Researcher: Which surface of the target does this 64-residue minibinder cover? The target is a cytidylate kinase family protein from a Candidatus Aenigmatarchaeota archaeon.

Target sequence: MAKNVIVISGPAGVGKSTLAMMISKKYKTKFYTGSEFFKEIARGLGYNPVGKDWWDTKEGLRFLRERGGNPEIDREVDKIMIRKVNEGNAVVTSWTLPYLGVDGVKIFITASPEERARRISRRDRIPFGKAMKIIKERDGENEELYKKIYGFDIGKDLKAFDFVLNTDRMSAKEVMNAVVEFIETKKIRE

Starting binder: MKKTTYELESPVPGVKLFVIILPGGMADYVATYGDDIIASIKRPAEERESKAFVKFVAKYAPKF

In silico complex, binder last:
């Protein structure tokens, strides 16, 4: 079993990246996301992915179109991610790694579409209805993508996870506390 | 299919607790509210884990 490996999955608007960064800091691990590895693939294809807003640029949108037509890009990102997880001492965010059977603690955090839309509406200062439409589109896109590439029913098939938590009525601090409690209990029982 | 699911007494109104027995001496401890899963924890299939799950639910799943 790979030591100090934690995989966090969750839909858009649930705060999984923030949670993953906090956990990574607490346990002094490396932190990886799919976004950085997609940028690495993009560099190998001749793109120049600089800055966190790159995905919204003309170049970034062109890469996303190329990705949509080539399942091998997603498979390659997952291979890179698996190698990082196998090195140990990492927190990663990933929809696919739990279903691919990697060693480590696999955590799914979720919230209702309504709560995720409220969180995005406040964060981005957009109307709730617009945030809801964005959430529904992103959920559908991810479900369709990973069903196409791997046949996975992400977010519906929960068997791959060690810990599943609905965060609708929880603050970020409460979520962190619950996750840490789970991780510490698992370490005691190893 | 053989029946491998049983219910625990829930500490929170409206929340039901289930234990789903898995291979290798493991279980999924599941809390639901209506048709929705609000928490699920994979741990050994043991009475102390059932007790720990009940306490976890009482702590984190108030007032549904």
């Amino acid at each position: 079993m790979a030591k100090n490996v934690i995989v966090i999955s969750g839909p858009a608007g649930v705060g999984k990246s923030t949670l993953a960064m906090m956990i990574s800091k607490k346990y002094k691990t490396k932190f990886y996301t799919g976004s950085e590895f997609f940028k690495e693939i993009a560099r190998g294809l001749g793109y120049n992915p600089v800055g966190k807003d790159w995905w919204d640029t003309k170049e970034g949108l062109r890469f996303l179109r190329e990705r949509g037509g080539n399942p091998e890009i997603d498979r390659e990102v997952d291979k890179i991610m698996i190698r990082k997880v196998n090195e140990g001492n990492a927190v990663v965010t990933s929809w696919t790694l739990p279903y691919l059977g990697v060693d480590g603690v696999k955590i799914f955090i979720t919230a209702s579409p309504e709560e995720r839309a409220r969180r995005i509406s406040r964060r981005d200062r957009i109307p709730f209805g617009k945030a809801m439409k964005i959430i529904k589109e992103r959920d559908g896109e991810n479900e369709e993508l990973y069903k196409k590439i791997y046949g996975f029913d992400i977010g519906k098939d929960l068997k791959a996870f060690d810990f599943v938590l609905n965060t609708d009525r929880m603050s970020a601090k409460e979520v962190m506390n619950a996750v840490v409690e789970f991780i510490e209990t698992k370490k005691i029982r190893e | 299919m053989k029946k491998t699911t049983y219910e625990l007494e829930s500490p929170v109104p409206g929340v039901k607790l289930f234990v789903i027995i898995l291979p290798g001496g493991m279980a999924d401890y599941v809390a639901t509210y209506g048709d929705d899963i609000i928490a699920s924890i994979k741990r050994p299939a043991e009475e102390r884990e059932s007790k720990a799950f009940v306490k976890f639910v009482a702590k984190y799943a108030p007032k549904f």

Modeller: It covers a strand, its adjoining loops and a helix near the target's C-terminus. The binder's fourth strand pairs with the target, with backbone hydrogen bonds from Ile38, Ser40 and Lys42 to the target's Asn166, Val164 and Asp162. The binder's helix meets the target's helix around Ala178, Glu181 and Arg189. Throughout, residues numbered up to 64 are the binder's, and higher ones are the target's. Every structure and outcome here is computed, and none comes from measurement.

Researcher: Is Tyr60→Val, in the binder's helix, a downgrade from the starting baseline?

Modeller: Yes, a large predicted downgrade. Tyrosine rests against Ala178 and hydrogen-bonds to Glu181. Valine only grazes Ala178 and has no hydroxyl, and new contacts elsewhere apparently cannot compensate.

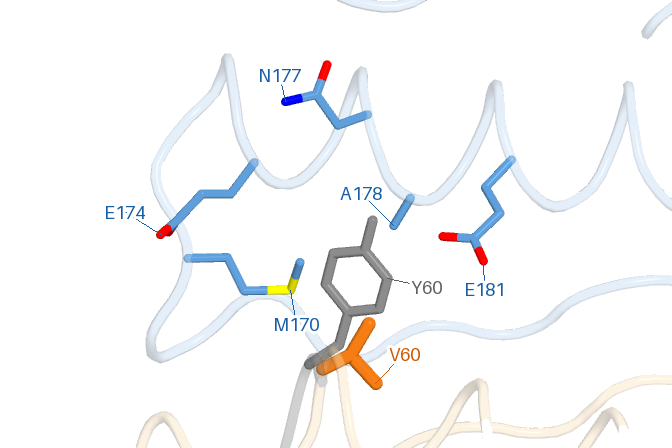
Tyr60→Val near target Ala178 and Glu181, with the old side chain gray, the new one orange and target residues blue. Throughout, dashed lines are the polar contacts of just the one model drawn; the discussion ignores those that don't recur across predictions.

Researcher: Does Arg48→Tyr, earlier in that helix, retain less affinity than the baseline?

Modeller: No, it is predicted to retain about the same. Tyrosine lies against Arg189 as arginine does. It removes a close pairing of positive charges, but that brings no evident benefit here.

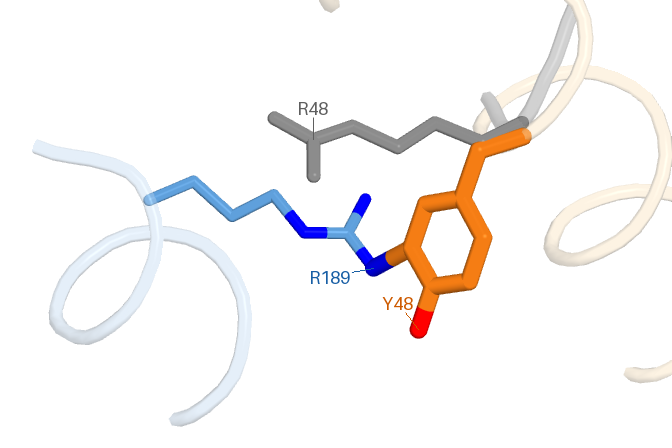
Arg48→Tyr beside target Arg189.

Researcher: Would Ile38→Pro, in the pairing strand, outcompete the baseline?

Modeller: No, it is expected to lose badly. Isoleucine touches Asn166 and bonds to its backbone, while the proline variant cannot be placed reliably on the target. Proline lacks an amide hydrogen and restricts the backbone, so it probably disrupts the strand pairing.

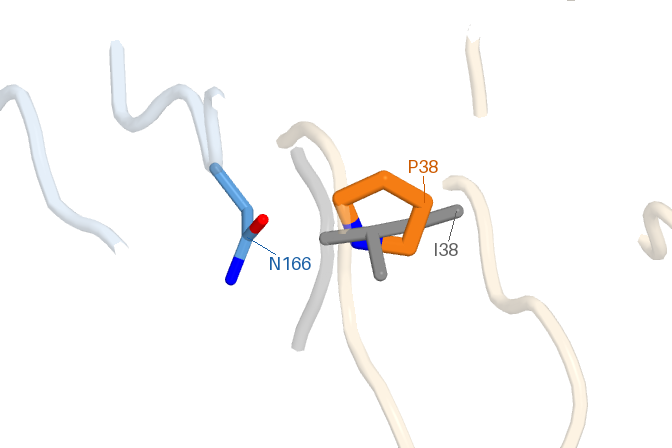
Ile38→Pro beside target Asn166.

Researcher: What is the expected affinity change for Arg48→Asp?

Modeller: A predicted decrease. A negative charge might seem suited to Arg189, but the short aspartate makes no lasting contact, and the binder's Arg43 also loses touch with Arg189. Reach may matter more than charge at position 48.

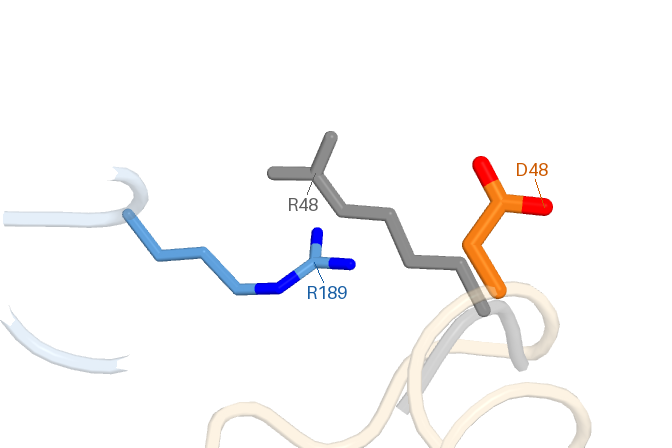
Arg48→Asp beside target Arg189.

Researcher: With Lys42→Phe in the pairing strand, would the binder hold on more firmly?

Modeller: No, less firmly, by prediction. Both residues sit against Asp162 and keep the backbone hydrogen bond, so the contacts do not explain the loss.

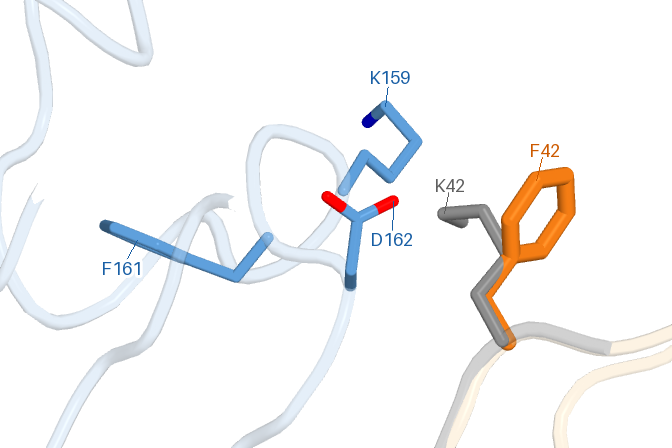
Lys42→Phe with target Lys159, Phe161 and Asp162.

Researcher: What would you expect Lys59→Pro, in the helix, to do to binding strength?

Modeller: I would expect it to weaken binding greatly. The salt bridge from Lys59 to Glu181 disappears, as does the hydrogen bond from neighboring Tyr60 to the same glutamate. Proline may distort the helix as well as removing the charge.

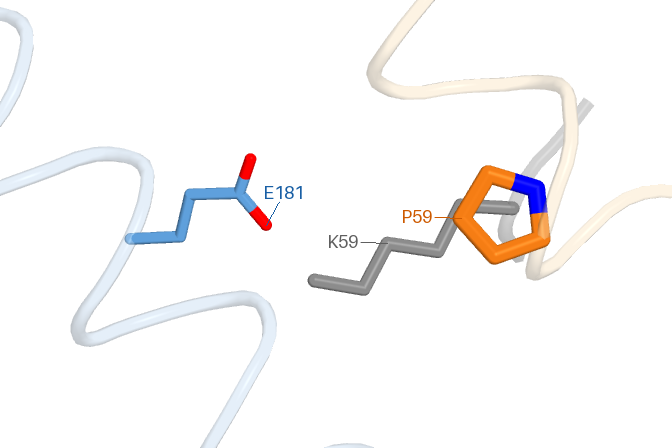
Lys59→Pro beside target Glu181.

Researcher: Should Arg48→Trp count as a downgrade?

Modeller: No, it is modelled as essentially a lateral move. Tryptophan keeps the contact with Arg189, and the binder's Phe64 picks up Arg169. Arginine, tyrosine and tryptophan all serve at position 48, which suggests that enough bulk to reach Arg189 suffices.

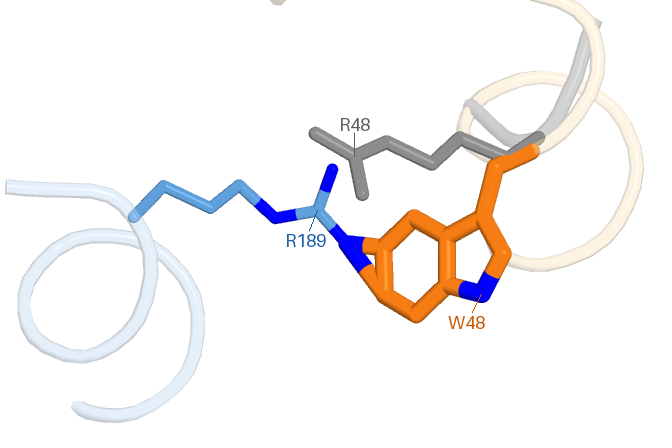
Arg48→Trp beside target Arg189.

Researcher: Does the helix mutation Phe56→Ile leave less affinity?

Modeller: Yes, far less is predicted. The phenyl ring lies against both Phe163 on the target's strand and Ala178 on its helix. Isoleucine loses both and merely brushes Glu181, so being hydrophobic seems insufficient without the ring's size and shape.

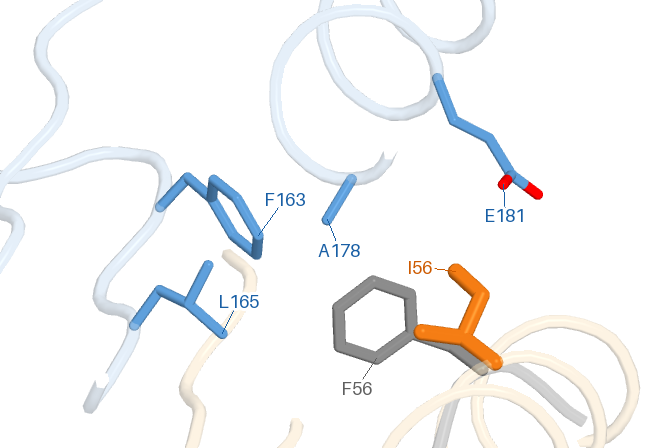
Phe56→Ile with target Phe163, Leu165, Ala178 and Glu181.

Researcher: Would Arg43→Ala, in the pairing strand, outcompete the baseline?

Modeller: Yes, the prediction is that it would. Arginine touches Thr185 and Arg189, bringing like charges together, whereas alanine just skims Arg189. The charge of Arg48 is no longer close to Arg189 either, and Pro62 and Phe64 gain contact with Arg169. Relief of charge crowding is a plausible cause. This variant becomes the baseline.

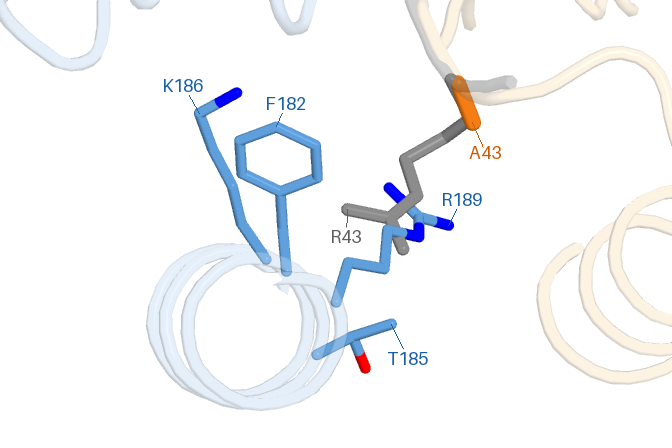
Arg43→Ala with target Phe182, Thr185, Lys186 and Arg189.

Researcher: What affinity change is expected from Ile38→Tyr?

Modeller: None to speak of is predicted. Both residues make the backbone hydrogen bond to Asn166, consistent with this position working mainly through its main chain.

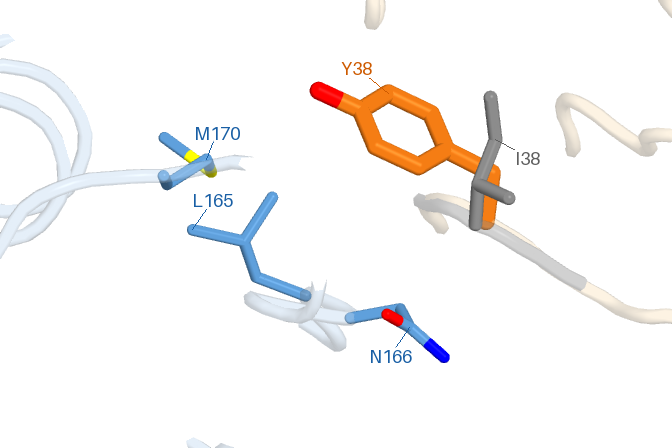
Ile38→Tyr with target Leu165, Asn166 and Met170.

Researcher: Would Phe56→Leu give a firmer hold?

Modeller: No, the computed hold is less firm. Leucine still reaches Phe163 but loses Ala178, while contacts shift along the binder's tail. It apparently fills only part of the space that the ring occupies.

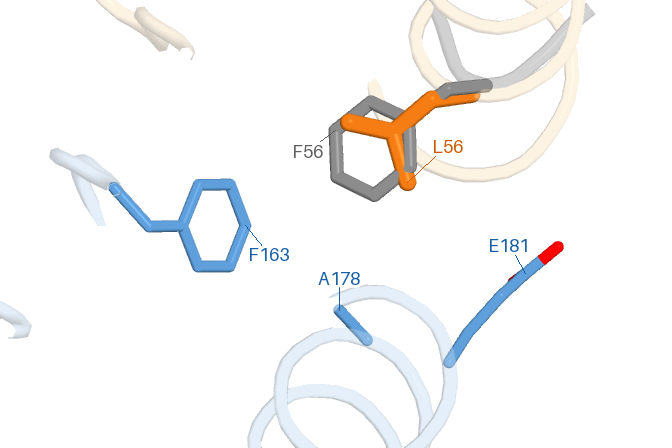
Phe56→Leu with target Phe163, Ala178 and Glu181.

Researcher: What should Phe64→Trp, at the end of that tail, do to binding?

Modeller: Probably strengthen it, according to the prediction. Phenylalanine touches only Arg169, while the larger indole spreads across Asn166, Asp168 and Arg169. Lys63 replaces Pro62 against Arg169, and Tyr60 loses contact with Asn177. The broader coverage of the target's loop likely accounts for the gain, and Trp64 joins Ala43 in the baseline.

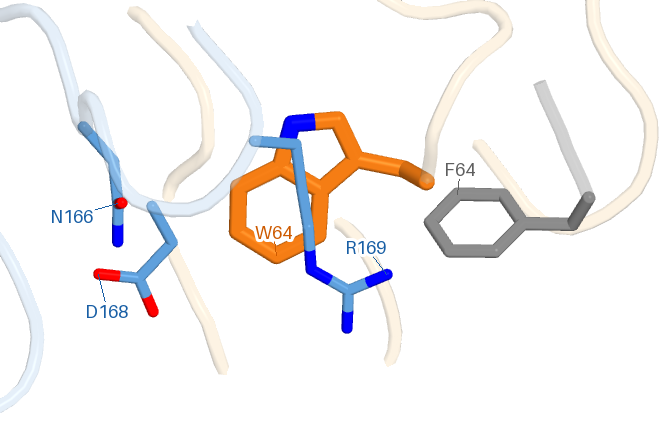
Phe64→Trp with target Asn166, Asp168 and Arg169, the old binder laid onto the new pose.

Researcher: Is Lys63→Arg, next door, a step down?

Modeller: No, a sideways step in the predictions. Arginine preserves lysine's salt bridge to Glu174 and its contacts with Arg169. It adds a hydrogen bond to the backbone of Arg169 without a clear benefit, so Lys63 stays.

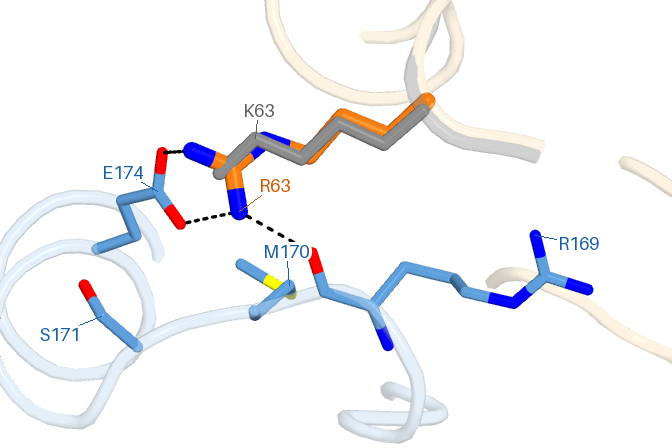
Lys63→Arg with target Arg169, Met170, Ser171 and Glu174.

Researcher: Does Ile21→Glu, in the binder's second strand, retain less affinity?

Modeller: No, modelled affinity is about the same. Neither residue makes a persistent contact with the target, which probably explains why such different chemistry matters so little.

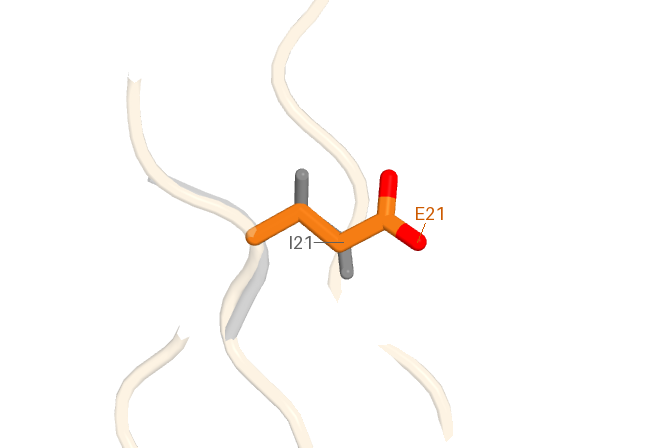
Ile21→Glu, with no target residue near enough to draw.

Researcher: Would Ile38→Trp beat the baseline to the target?

Modeller: Plausibly not; they are predicted to be evenly matched. Tryptophan keeps the strand pairing, adds a hydrogen bond to the backbone of Asn166, and lies against Leu165, Asn166 and Met170. Tyr60 gains contacts with Asn177 and Glu181 but leaves Met170, and Lys63 loses its Glu174 salt bridge and its packing against Arg169. Gains and losses may cancel, and Ile38 stays.

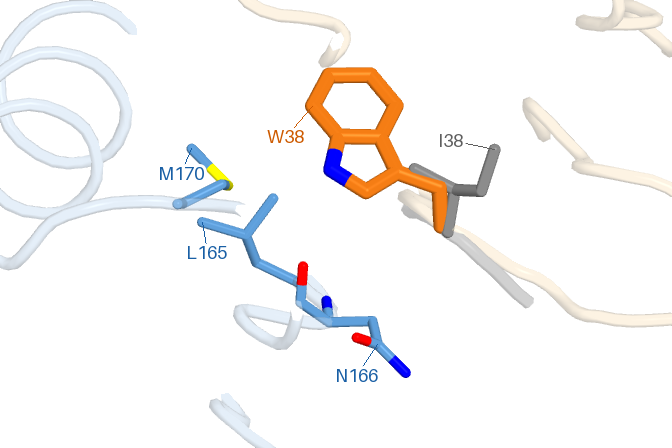
Ile38→Trp with target Leu165, Asn166 and Met170.

Researcher: How is affinity expected to change with Ala61→Leu, in the loop after the helix?

Modeller: An increase is predicted. Alanine has no stable contact, while leucine lightly touches Leu165 and Met170. Ile38 also settles against Asn166, and Tyr60 against Asn177 and Glu181, so the benefit may come partly from seating other residues better. Leu61 is carried into the baseline.

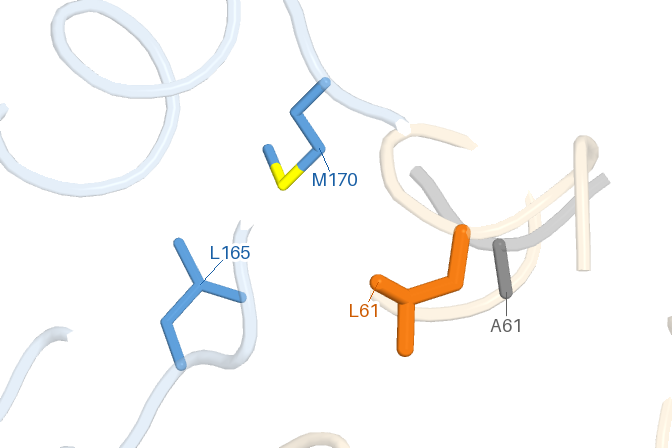
Ala61→Leu with target Leu165 and Met170.

Researcher: On this baseline, would Phe56→Ile hold the target more firmly?

Modeller: No, it is again predicted to hold less firmly, though the loss is less severe than before. Isoleucine gives up Phe163 and Ala178 for a glancing contact with Glu181. The accumulated mutations may cushion the loss of the ring.

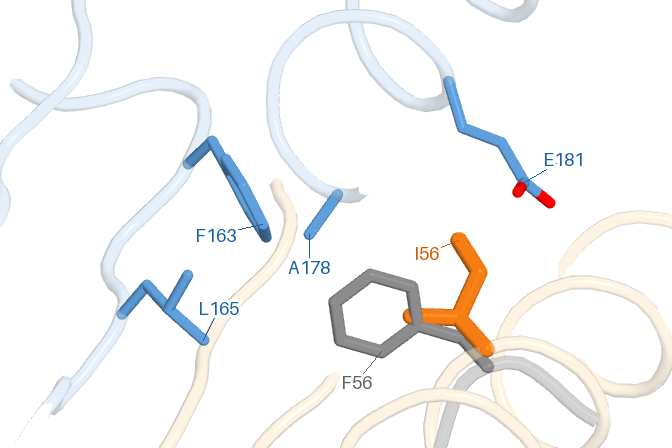
Phe56→Ile among target Phe163, Leu165, Ala178 and Glu181.

Researcher: Which design is best overall?

Modeller: The one combining Arg43→Ala, Ala61→Leu and Phe64→Trp. It is predicted to be far better than the start, and its interface is modelled with confidence.

Final binder: MKKTTYELESPVPGVKLFVIILPGGMADYVATYGDDIIASIKAPAEERESKAFVKFVAKYLPKW

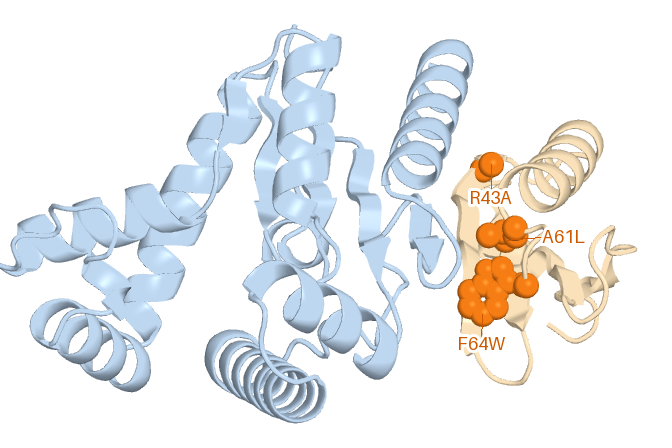
The final complex, with the target pale blue, the binder pale orange, and the side chains of Ala43, Leu61 and Trp64 as orange spheres.

Researcher: What does this target want from a binder?

Modeller: The predictions favor an intact strand whose backbone at positions 38, 40 and 42 pairs with the target's Asn166, Val164 and Asp162. Position 38 accepts isoleucine, tyrosine or tryptophan, while 42 does better with lysine than phenylalanine. Hydrophobic Ile41 sits against Phe163 and Phe182, and Glu49 forms a salt bridge with Arg189, although no variant tests either.

On the helix, they favor phenylalanine at 56 to span Phe163 and Ala178, tyrosine at 60 to cover Ala178 and bond to Glu181, and lysine at 59 facing that glutamate. Near Arg189, small, neutral alanine is preferred to arginine at 43. In the tail, they favor leucine at 61 and a broad aromatic ring at 64, with either lysine or arginine at 63 to meet Glu174.

They argue against proline in the pairing strand or helix, smaller aliphatic replacements for the rings at 56 and 60, and a short acidic residue at 48. Extra contacts alone, as at 38 and 63, do not guarantee a predicted gain.